# Seventeen Single Mutations at a Nanobody–Integrase Interface

The target is a site-specific integrase from Nocardiopsis, and the binder is a nanobody. Residues are numbered sequentially along each chain as shown.

Target sequence: MVWTPGRVERWEKGGTVPGEVMVWTPEQTRTFLEHSRKYVWLYPLFHLIAVKGLRRGEAVGLPWAHTRLTDAEADIRTQVVQLSWTTLTSTPKSEAGQRTITLDADTVKVLRGWKKFQNQARLKAGPEWVDSGLVFTRQNGEGWWPSHVSDWFARVARAAGLPPITLHGLRHGAASMALAAGTDVKVVSVELGHSTAHFTQDTYQTVFPDVAKAAAEATAALLCGAAAPAGSGGVVPMR

Starting nanobody sequence: QVQLVESGGGLVQPGRSLRLSCAASGYTLRLSDIAWYRQAPGKQRELVASIWVGMPDYYADSVKGRFTISRDNGKNTVYLQMNSLKPEDTAVYYCNVYGRDYWGQGTQVTVSS

Predicted structure:
């Protein structure tokens, strides 16, 4: 369920949160990501979830060894599970959870800049650096506890003046934006690990009413021999 | 061997101040994120404040504006300055290295007339 202007207004007046998984609009998500930039140790993690929809534990547990920036790909094979005051690295419960995701050019740029920043921090820390091999680390090189990422997410969202969602809601927003951009439902399901397709339909209809219109215009353009609309990277070729 | 030792607790009247210290040995706090928690009798332990390297410090709403967390890396120590103390601040206060199971034994703070 989307934080529409009317729902935001009701929340501001009376604190009402509808009872379903809430998602942000693209504008609200952009506002969150802009505010999160000053939280330099977590911004690239939030960016990756917002764009590619990784589960919290998958993002926290993503190693550099499984991340191929030159090929614009990452293998999602592990996740961090938190048990009270300990963490464990595990594989997803099903083969459907193990997958390769494709990284867009902007995400690759964010992760390259982050890698450079992280390498500078590692050199500065010297022998005190914990070599976890993870993409997303704390200032000493250790990975994040999943609950701490969620806590920081909520703090940053509140500081940005945004209505509340969870990291699970941010992941749903990523799925909905991919569908709205014309990505096939099967591709979205595969990239998110096969657990999201059914709950994104309501979000799709609410947030992106123009998607059906854009798809119709793209189809007509193919039949008339016109070029695809500008910024329509989700247009499916006639093959 | 890692040890965290809290100190600076005591009995004080409402409106007064205390400064808690968390001194570490066997572990360098310079690159660590450190949290203060408190636990009142019969209640769950709650986060009070945390100090972060390269990110903003955090304060629980119940203490924001009254408590200040800080660190002195030369002394390998984290502090919690507690101003305008209230009876509801009465608890045992613990420091913890975030992301590690390193806890001190705690220091009692009692705020009463």

The structures and the binding outcomes described here were both computed from predicted interfaces, and nothing has been measured in the laboratory.

## Trial 1: V53M

The first mutation replaced V53, in CDR2 of the nanobody, with methionine. It was predicted to be tolerated, leaving affinity about where it was, so the starting design remained the running best. V53 had rested against the target's Q139, a polar loop residue. M53 kept that contact and added a hydrogen bond from its own backbone to Q139, while the neighboring W52 picked up a contact with the target's H148. A longer hydrophobic side chain probably offers little extra beside a polar glutamine, which would fit the flat result.

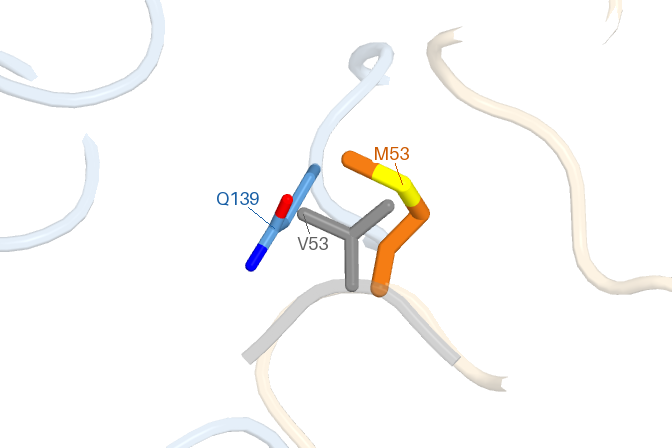
Close-up of V53M beside target residue Q139, with the old side chain in gray, the new one in orange and the target's residues in blue. These views use one predicted model apiece and draw its polar contacts as dashes; the discussion ignores those that don't recur across predictions.

## Trial 2: G54P

Next, G54 in CDR2 became proline. The modelled interaction got weaker, by a plain margin, and the starting design was kept. G54 had only grazed the target's V40 and W41, so there was little direct contact to lose. With proline, the model did not settle on a reliable placement for the residue, and its new contacts cannot be read. One likely reason is that glycine is the most flexible residue and proline among the most rigid, so the swap may have disturbed the shape of the loop.

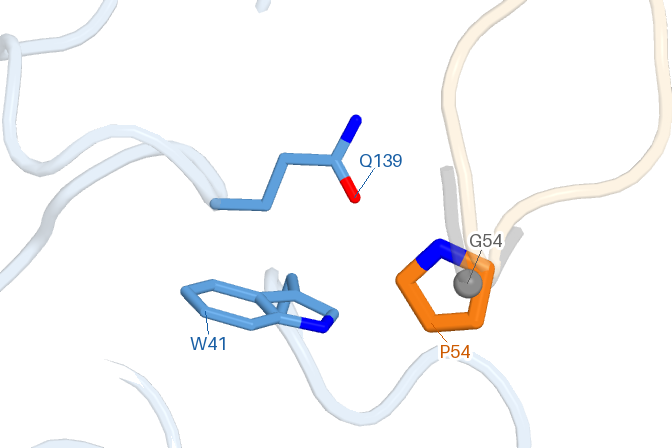
Close-up of G54P near target residues W41 and Q139.

## Trial 3: G99R

This mutation gave G99, in CDR3, the long, positively charged side chain of arginine. Predicted affinity rose by a large margin, and the G99R design became the running best. Glycine has no side chain to offer, and G99 had contributed only a backbone hydrogen bond to the target's W145. R99 lay against W145 instead, and its side chain formed hydrogen bonds with T87 and with the backbone of G143. Nearby, L31 gained contact with Q139, W52 with H148, and V53 a backbone hydrogen bond to R138, though Y98 lost its own backbone bond to R138. The gain probably came from filling a position that had been bare.

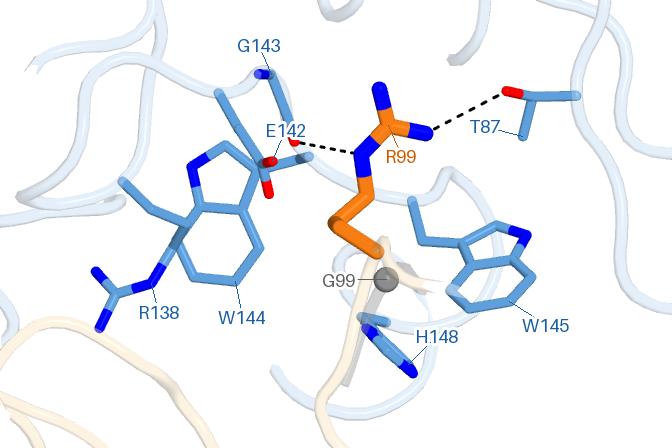
Close-up of G99R among target residues T87, R138, E142, G143, W144, W145 and H148.

## Trial 4: T28D

T28, in CDR1, was changed to aspartate. The mutation was predicted to be strongly damaging, and the G99R design stayed the running best. T28 had made only slight contact with the target's E128, and D28 made no steady contact with the target at all. L31, also in CDR1, lost its contact with Q139. Since aspartate and glutamate are both negatively charged, placing one near the other is a plausible cause, but the contacts lost look small for so large a drop.

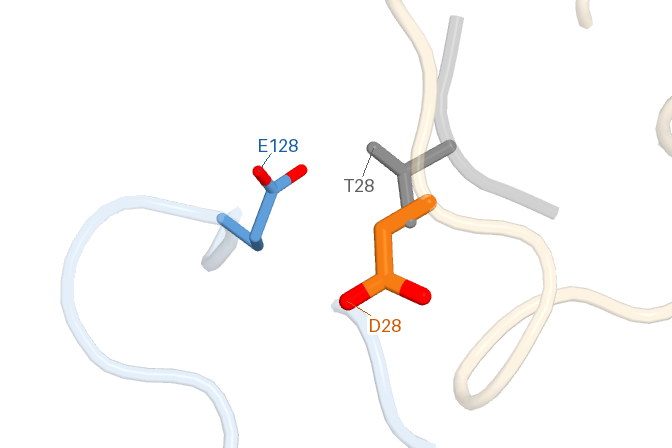
Close-up of T28D near target residue E128.

## Trial 5: Y58D

Here Y58, in CDR2, was replaced by aspartate. The modelled interface deteriorated badly, and the running best did not change. Y58 had rested against R155, on a helix of the target. D58 still touched R155 and even formed a salt bridge with it, while Y98 gained contact with R138 and a side-chain hydrogen bond to the backbone of W145. On contacts alone this looks like an improvement, so they do not explain the result. The loss of tyrosine's large aromatic ring may have cost more than the new charge pair returned.

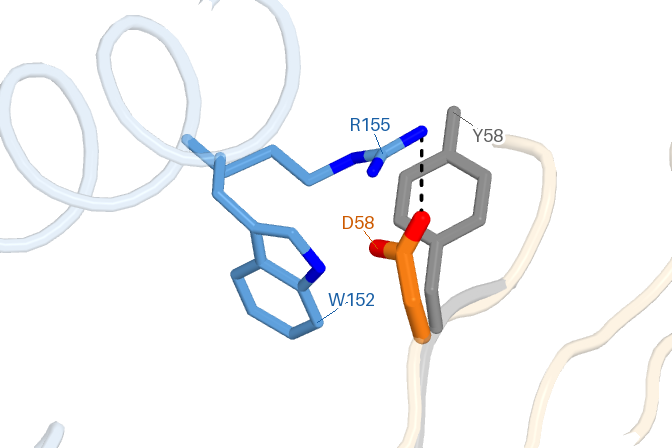
Close-up of Y58D with target residues W152 and R155.

## Trial 6: R30E

R30, in CDR1, was changed to glutamate, which reverses its charge. Predicted affinity fell sharply, and the G99R design was carried forward again. R30 had formed a salt bridge with the target's E128. The model found no dependable position for E30, so no replacement contact can be named. The charges suggest a simple reason: a positive partner for E128 was swapped for a negative side chain that E128 would tend to repel.

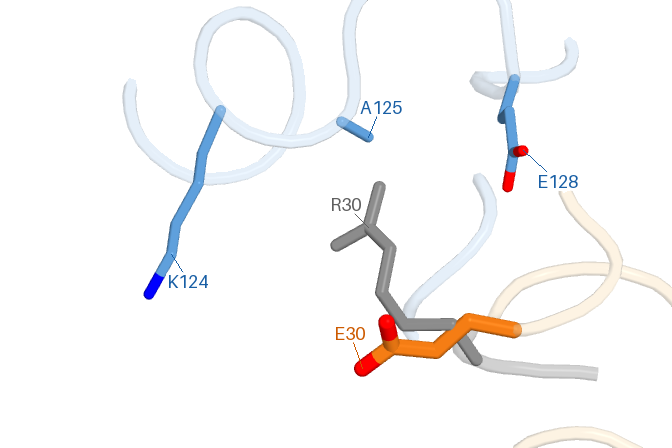
Close-up of R30E near target residues K124, A125 and E128.

## Trial 7: S32A

S32, in CDR1, became alanine, a change that removes a single hydroxyl group. The modelled interaction got weaker, though not drastically, and the running best stood. S32 had brushed against the target's Q139, and A32 had no lasting contact with the target. V53 also lost its backbone hydrogen bond to R138. Alanine cannot form a side-chain hydrogen bond as serine can, which may matter beside a polar glutamine, but S32 was not seen making one, so the cause remains uncertain.

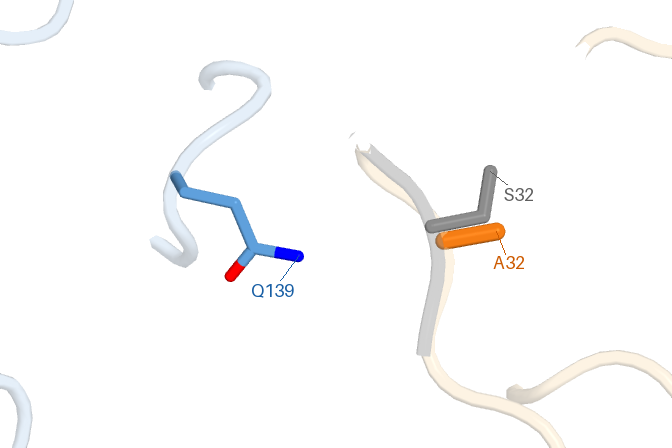
Close-up of S32A near target residue Q139.

## Trial 8: Y98D

In CDR3, Y98 was replaced by aspartate. This was predicted to be highly damaging, and the G99R design remained the running best. Y98 had rested against H148, on a helix of the target. D98 gave that up for a salt bridge with R138, but it also sat close to E142, which carries the same negative charge. The neighboring R99 shifted too: it lost its hydrogen bonds to T87 and to the backbone of G143, and took up new ones with H148 and the backbone of S84, along with contact with W85. Repulsion from E142 probably offset much of what the salt bridge offered.

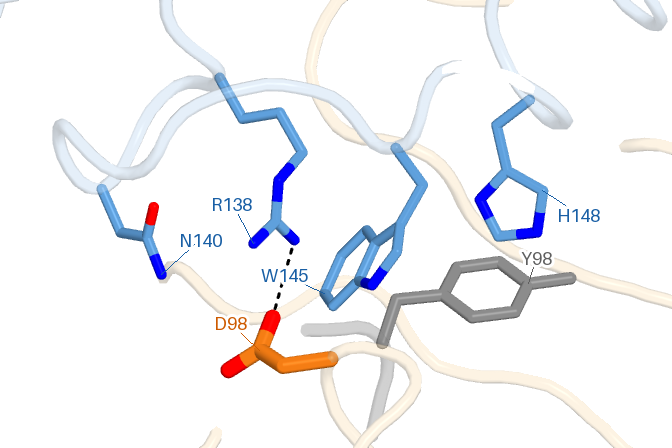
Close-up of Y98D with target residues R138, N140, W145 and H148.

## Trial 9: M55I

M55, in CDR2, was changed to isoleucine. Predicted affinity dropped by a large margin, and the mutation was not kept. M55 had sat in a largely hydrophobic patch of the target, touching Y39, W41, L42 and W152. I55 had no trustworthy placement in the model, so its contacts are unknown. Isoleucine is hydrophobic as well, so loss of greasy character cannot be the reason. Its side chain branches right beside the backbone, where methionine's does not, and that difference in shape may be what the site resisted.

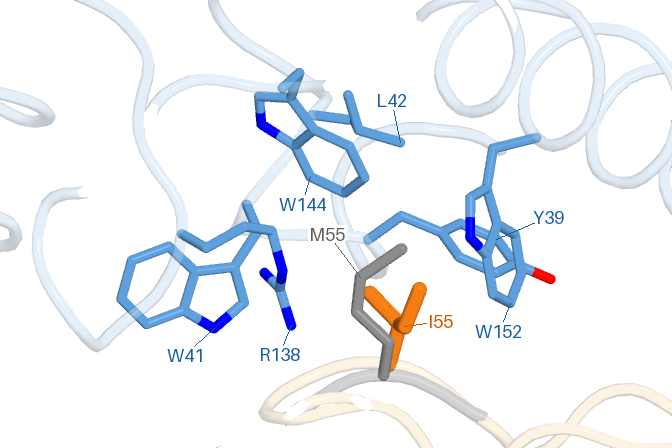
Close-up of M55I, laid onto the earlier design's pose, with target residues Y39, W41, L42, R138, W144 and W152.

## Trial 10: L31V

L31, in CDR1, was shortened to valine. The modelled interface deteriorated severely, and the running best was unchanged. L31 had touched the target's A125, E128 and Q139, and its backbone had formed a hydrogen bond with Q139. V31 could not be placed with confidence, so the fate of those contacts is unclear. Valine is hydrophobic like leucine but smaller, so it may have reached less of this surface.

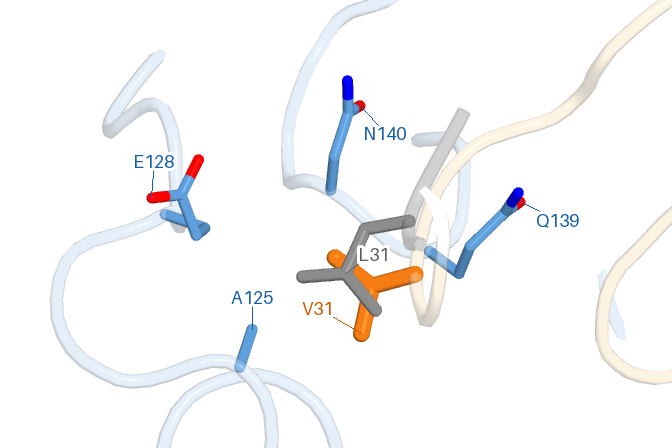
Close-up of L31V with target residues A125, E128, Q139 and N140.

## Trial 11: R100V

R100, in CDR3, became valine, exchanging a charged side chain for a hydrophobic one. Predicted affinity fell, by a plain rather than a large margin, and the G99R design was retained. R100 had formed a salt bridge with the target's E142, while V100 made no stable contact with the target. R99 moved against R138, bringing two positive charges close together, and P56 lost its contact with W152. The likeliest reason is that valine left the negative charge of E142 without its partner.

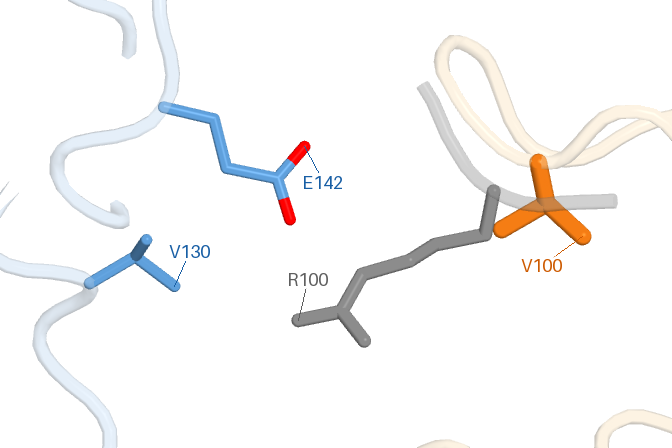
Close-up of R100V near target residues V130 and E142.

## Trial 12: R30W

This mutation put tryptophan at R30, the CDR1 position that pairs with E128. It was predicted to be strongly damaging, so the running best kept its arginine. The salt bridge between R30 and the target's E128 was the contact at stake, and the model gave no reliable position for W30. Tryptophan is large and aromatic but carries no charge, so it could not have replaced that salt bridge. Size alone did not appear to compensate.

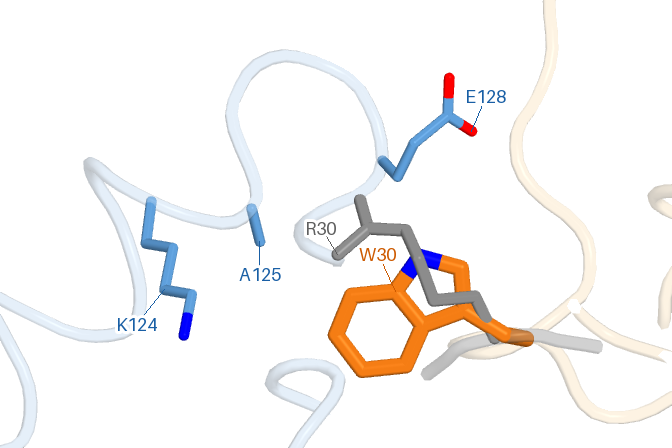
Close-up of R30W near target residues K124, A125 and E128.

## Trial 13: P56E

P56, in CDR2, was changed to glutamate. The modelled interaction weakened, and the G99R design went forward unaltered. P56 had rested against the target's Y39 and W152. E56 kept both contacts and added a hydrogen bond to Y39, so the position itself seemed to gain. Elsewhere the picture was mixed: M55 exchanged Y39 for W144, L31 lost Q139, and Y98 gained R138 and the backbone of W145. A charged side chain is probably less at ease than proline against two aromatic rings, but the contacts do not settle the matter.

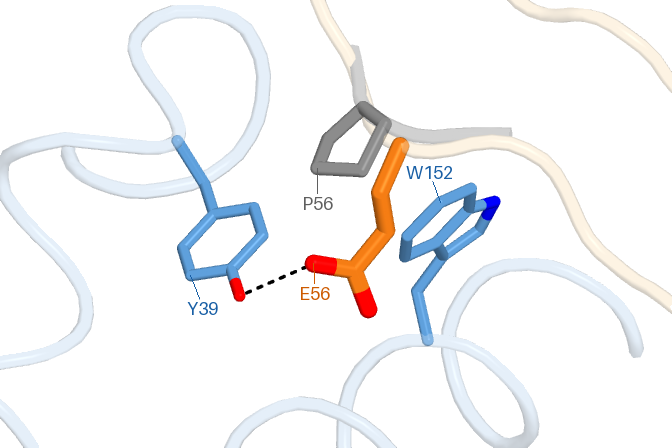
Close-up of P56E with target residues Y39 and W152.

## Trial 14: R99Y

The arginine introduced at position 99 of CDR3 was replaced by tyrosine. This was predicted to be advantageous, by a plain margin, and the R99Y design became the running best. R99 had formed hydrogen bonds with T87 and the backbone of G143 while lying against W145. Y99 gave up those bonds but touched R138, W144, W145 and H148, and its side chain formed hydrogen bonds with H148 and the backbone of W145. L31 lost contact with Q139, and V53 its backbone bond to R138. An aromatic ring that can also hydrogen-bond probably suits this cluster of aromatic and polar residues.

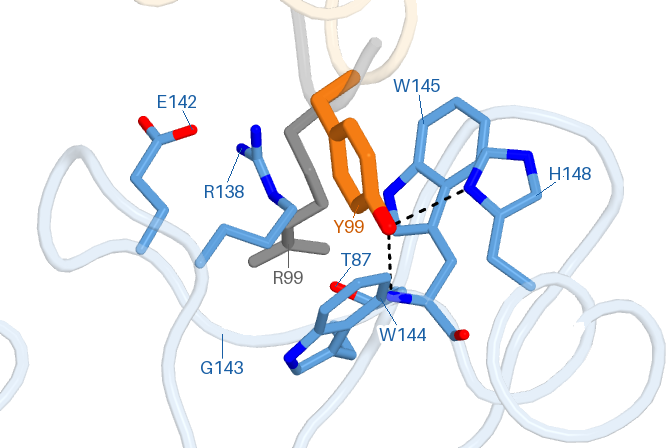
Close-up of R99Y among target residues T87, R138, E142, G143, W144, W145 and H148.

## Trial 15: R30N

Position 30 in CDR1 was altered once more, this time from arginine to asparagine. Predicted affinity fell by a large margin, and the R99Y design stayed the running best. The salt bridge from R30 to the target's E128 disappeared, leaving N30 with only a marginal contact there. Y99 also lost its hydrogen bond to the backbone of W145. Asparagine is polar but uncharged and shorter than arginine, so polarity alone was probably not enough to satisfy E128.

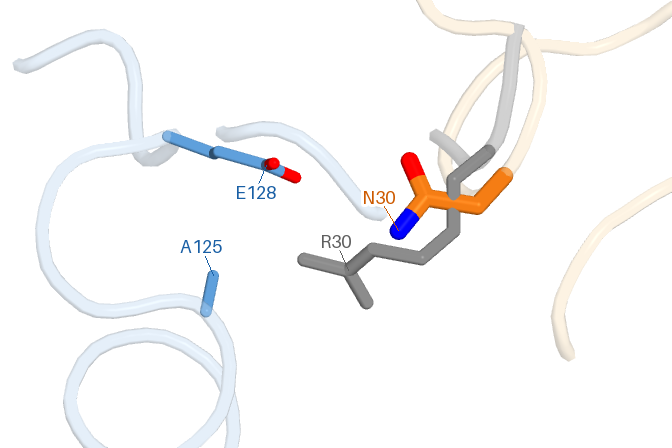
Close-up of R30N near target residues A125 and E128.

## Trial 16: Y98L

Y98, in CDR3, was changed to leucine. The mutation was predicted to be tolerated, with affinity essentially level, and the R99Y design was kept. Y98 had rested against the target's H148, and L98 made only a faint contact with it. Losing the aromatic ring therefore cost little by prediction. An uncharged, hydrophobic side chain may be enough here, which would also fit the poor showing of aspartate at this position.

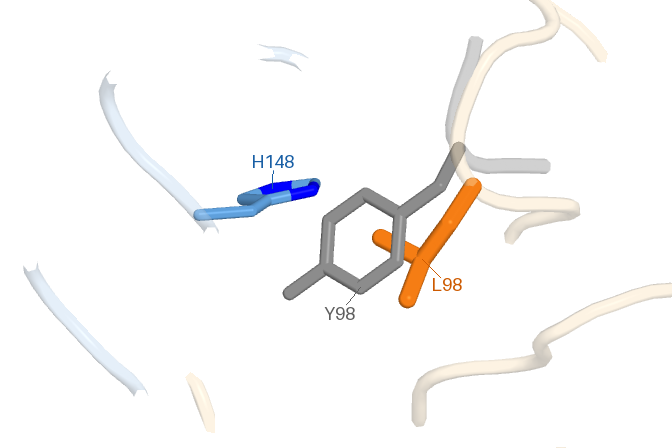
Close-up of Y98L near target residue H148.

## Trial 17: M55L

Finally, M55 in CDR2 became leucine. The modelled interface improved by a plain margin, and this design replaced the R99Y design as the running best. L55 touched the same four target residues as M55 had: Y39, W41, L42 and W152. Around it, L31 regained contact with Q139, V53 regained its backbone bond to R138, and Y99 reached E142, while W52 lost W144 and Y99 lost its bond to the backbone of W145. Leucine suits a hydrophobic patch, but so does methionine, and the contacts do not show clearly why one ranked above the other.

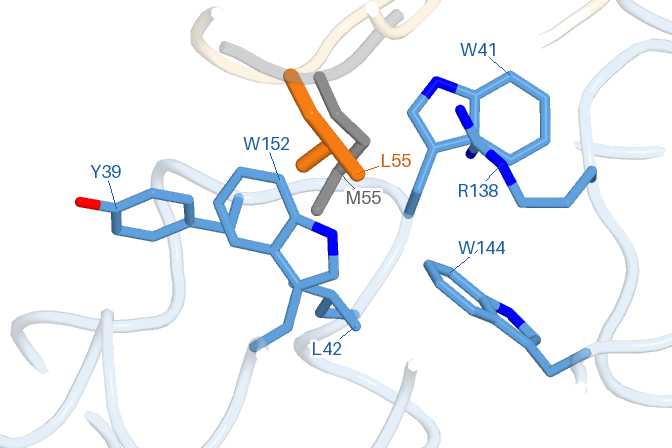
Close-up of M55L with target residues Y39, W41, L42, R138, W144 and W152.

## The overall best

The design from trial 17 finished as the overall best. It differs from the starting nanobody by G99Y + M55L, and its predicted affinity is far higher than the start's.

Final nanobody sequence: QVQLVESGGGLVQPGRSLRLSCAASGYTLRLSDIAWYRQAPGKQRELVASIWVGLPDYYADSVKGRFTISRDNGKNTVYLQMNSLKPEDTAVYYCNVYYRDYWGQGTQVTVSS

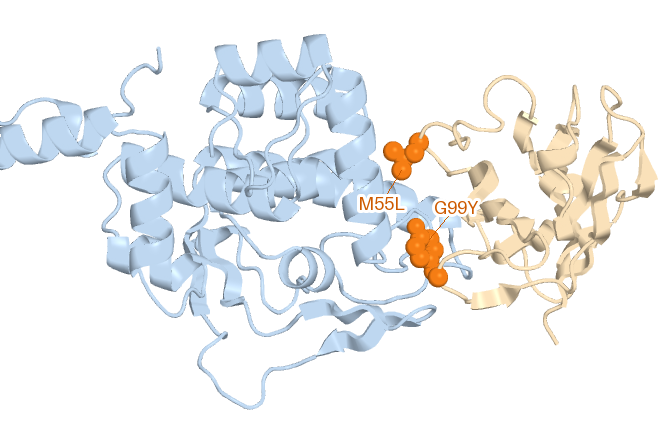
The whole final complex, with the target in pale blue, the binder in pale orange, and the side chains that differ from the start shown as orange spheres.

## What this target wants from a binder

The predictions favor a binder that answers the target's charges in the right places. At position 30, arginine pairs with E128, and glutamate, tryptophan and asparagine all ranked far worse, so a positive charge looks important there. Arginine at position 100 plays a similar part with E142, though only valine was tried against it. D33 forms a salt bridge with R138 in the final model, but it was never varied.

In CDR2, position 55 faces Y39, W41, L42 and W152 and calls for a hydrophobic side chain of the right shape: leucine ranked above methionine, and isoleucine far below it. Position 31, against A125, E128, Q139 and N140, favored leucine over the smaller valine. Position 99 gained most from having a side chain at all, with tyrosine ahead of arginine and arginine far ahead of glycine.

Some positions are more forgiving. Methionine did about as well as valine at position 53, and leucine about as well as tyrosine at position 98.

The predictions advise against aspartate at positions 28, 58 and 98, even where it gains a salt bridge, as it did at 58 and 98. They also disfavor proline at 54, glutamate at 56 and, less explicably, alanine at 32. A new contact was not a reliable sign of a better design: several variants gained one and still ranked lower.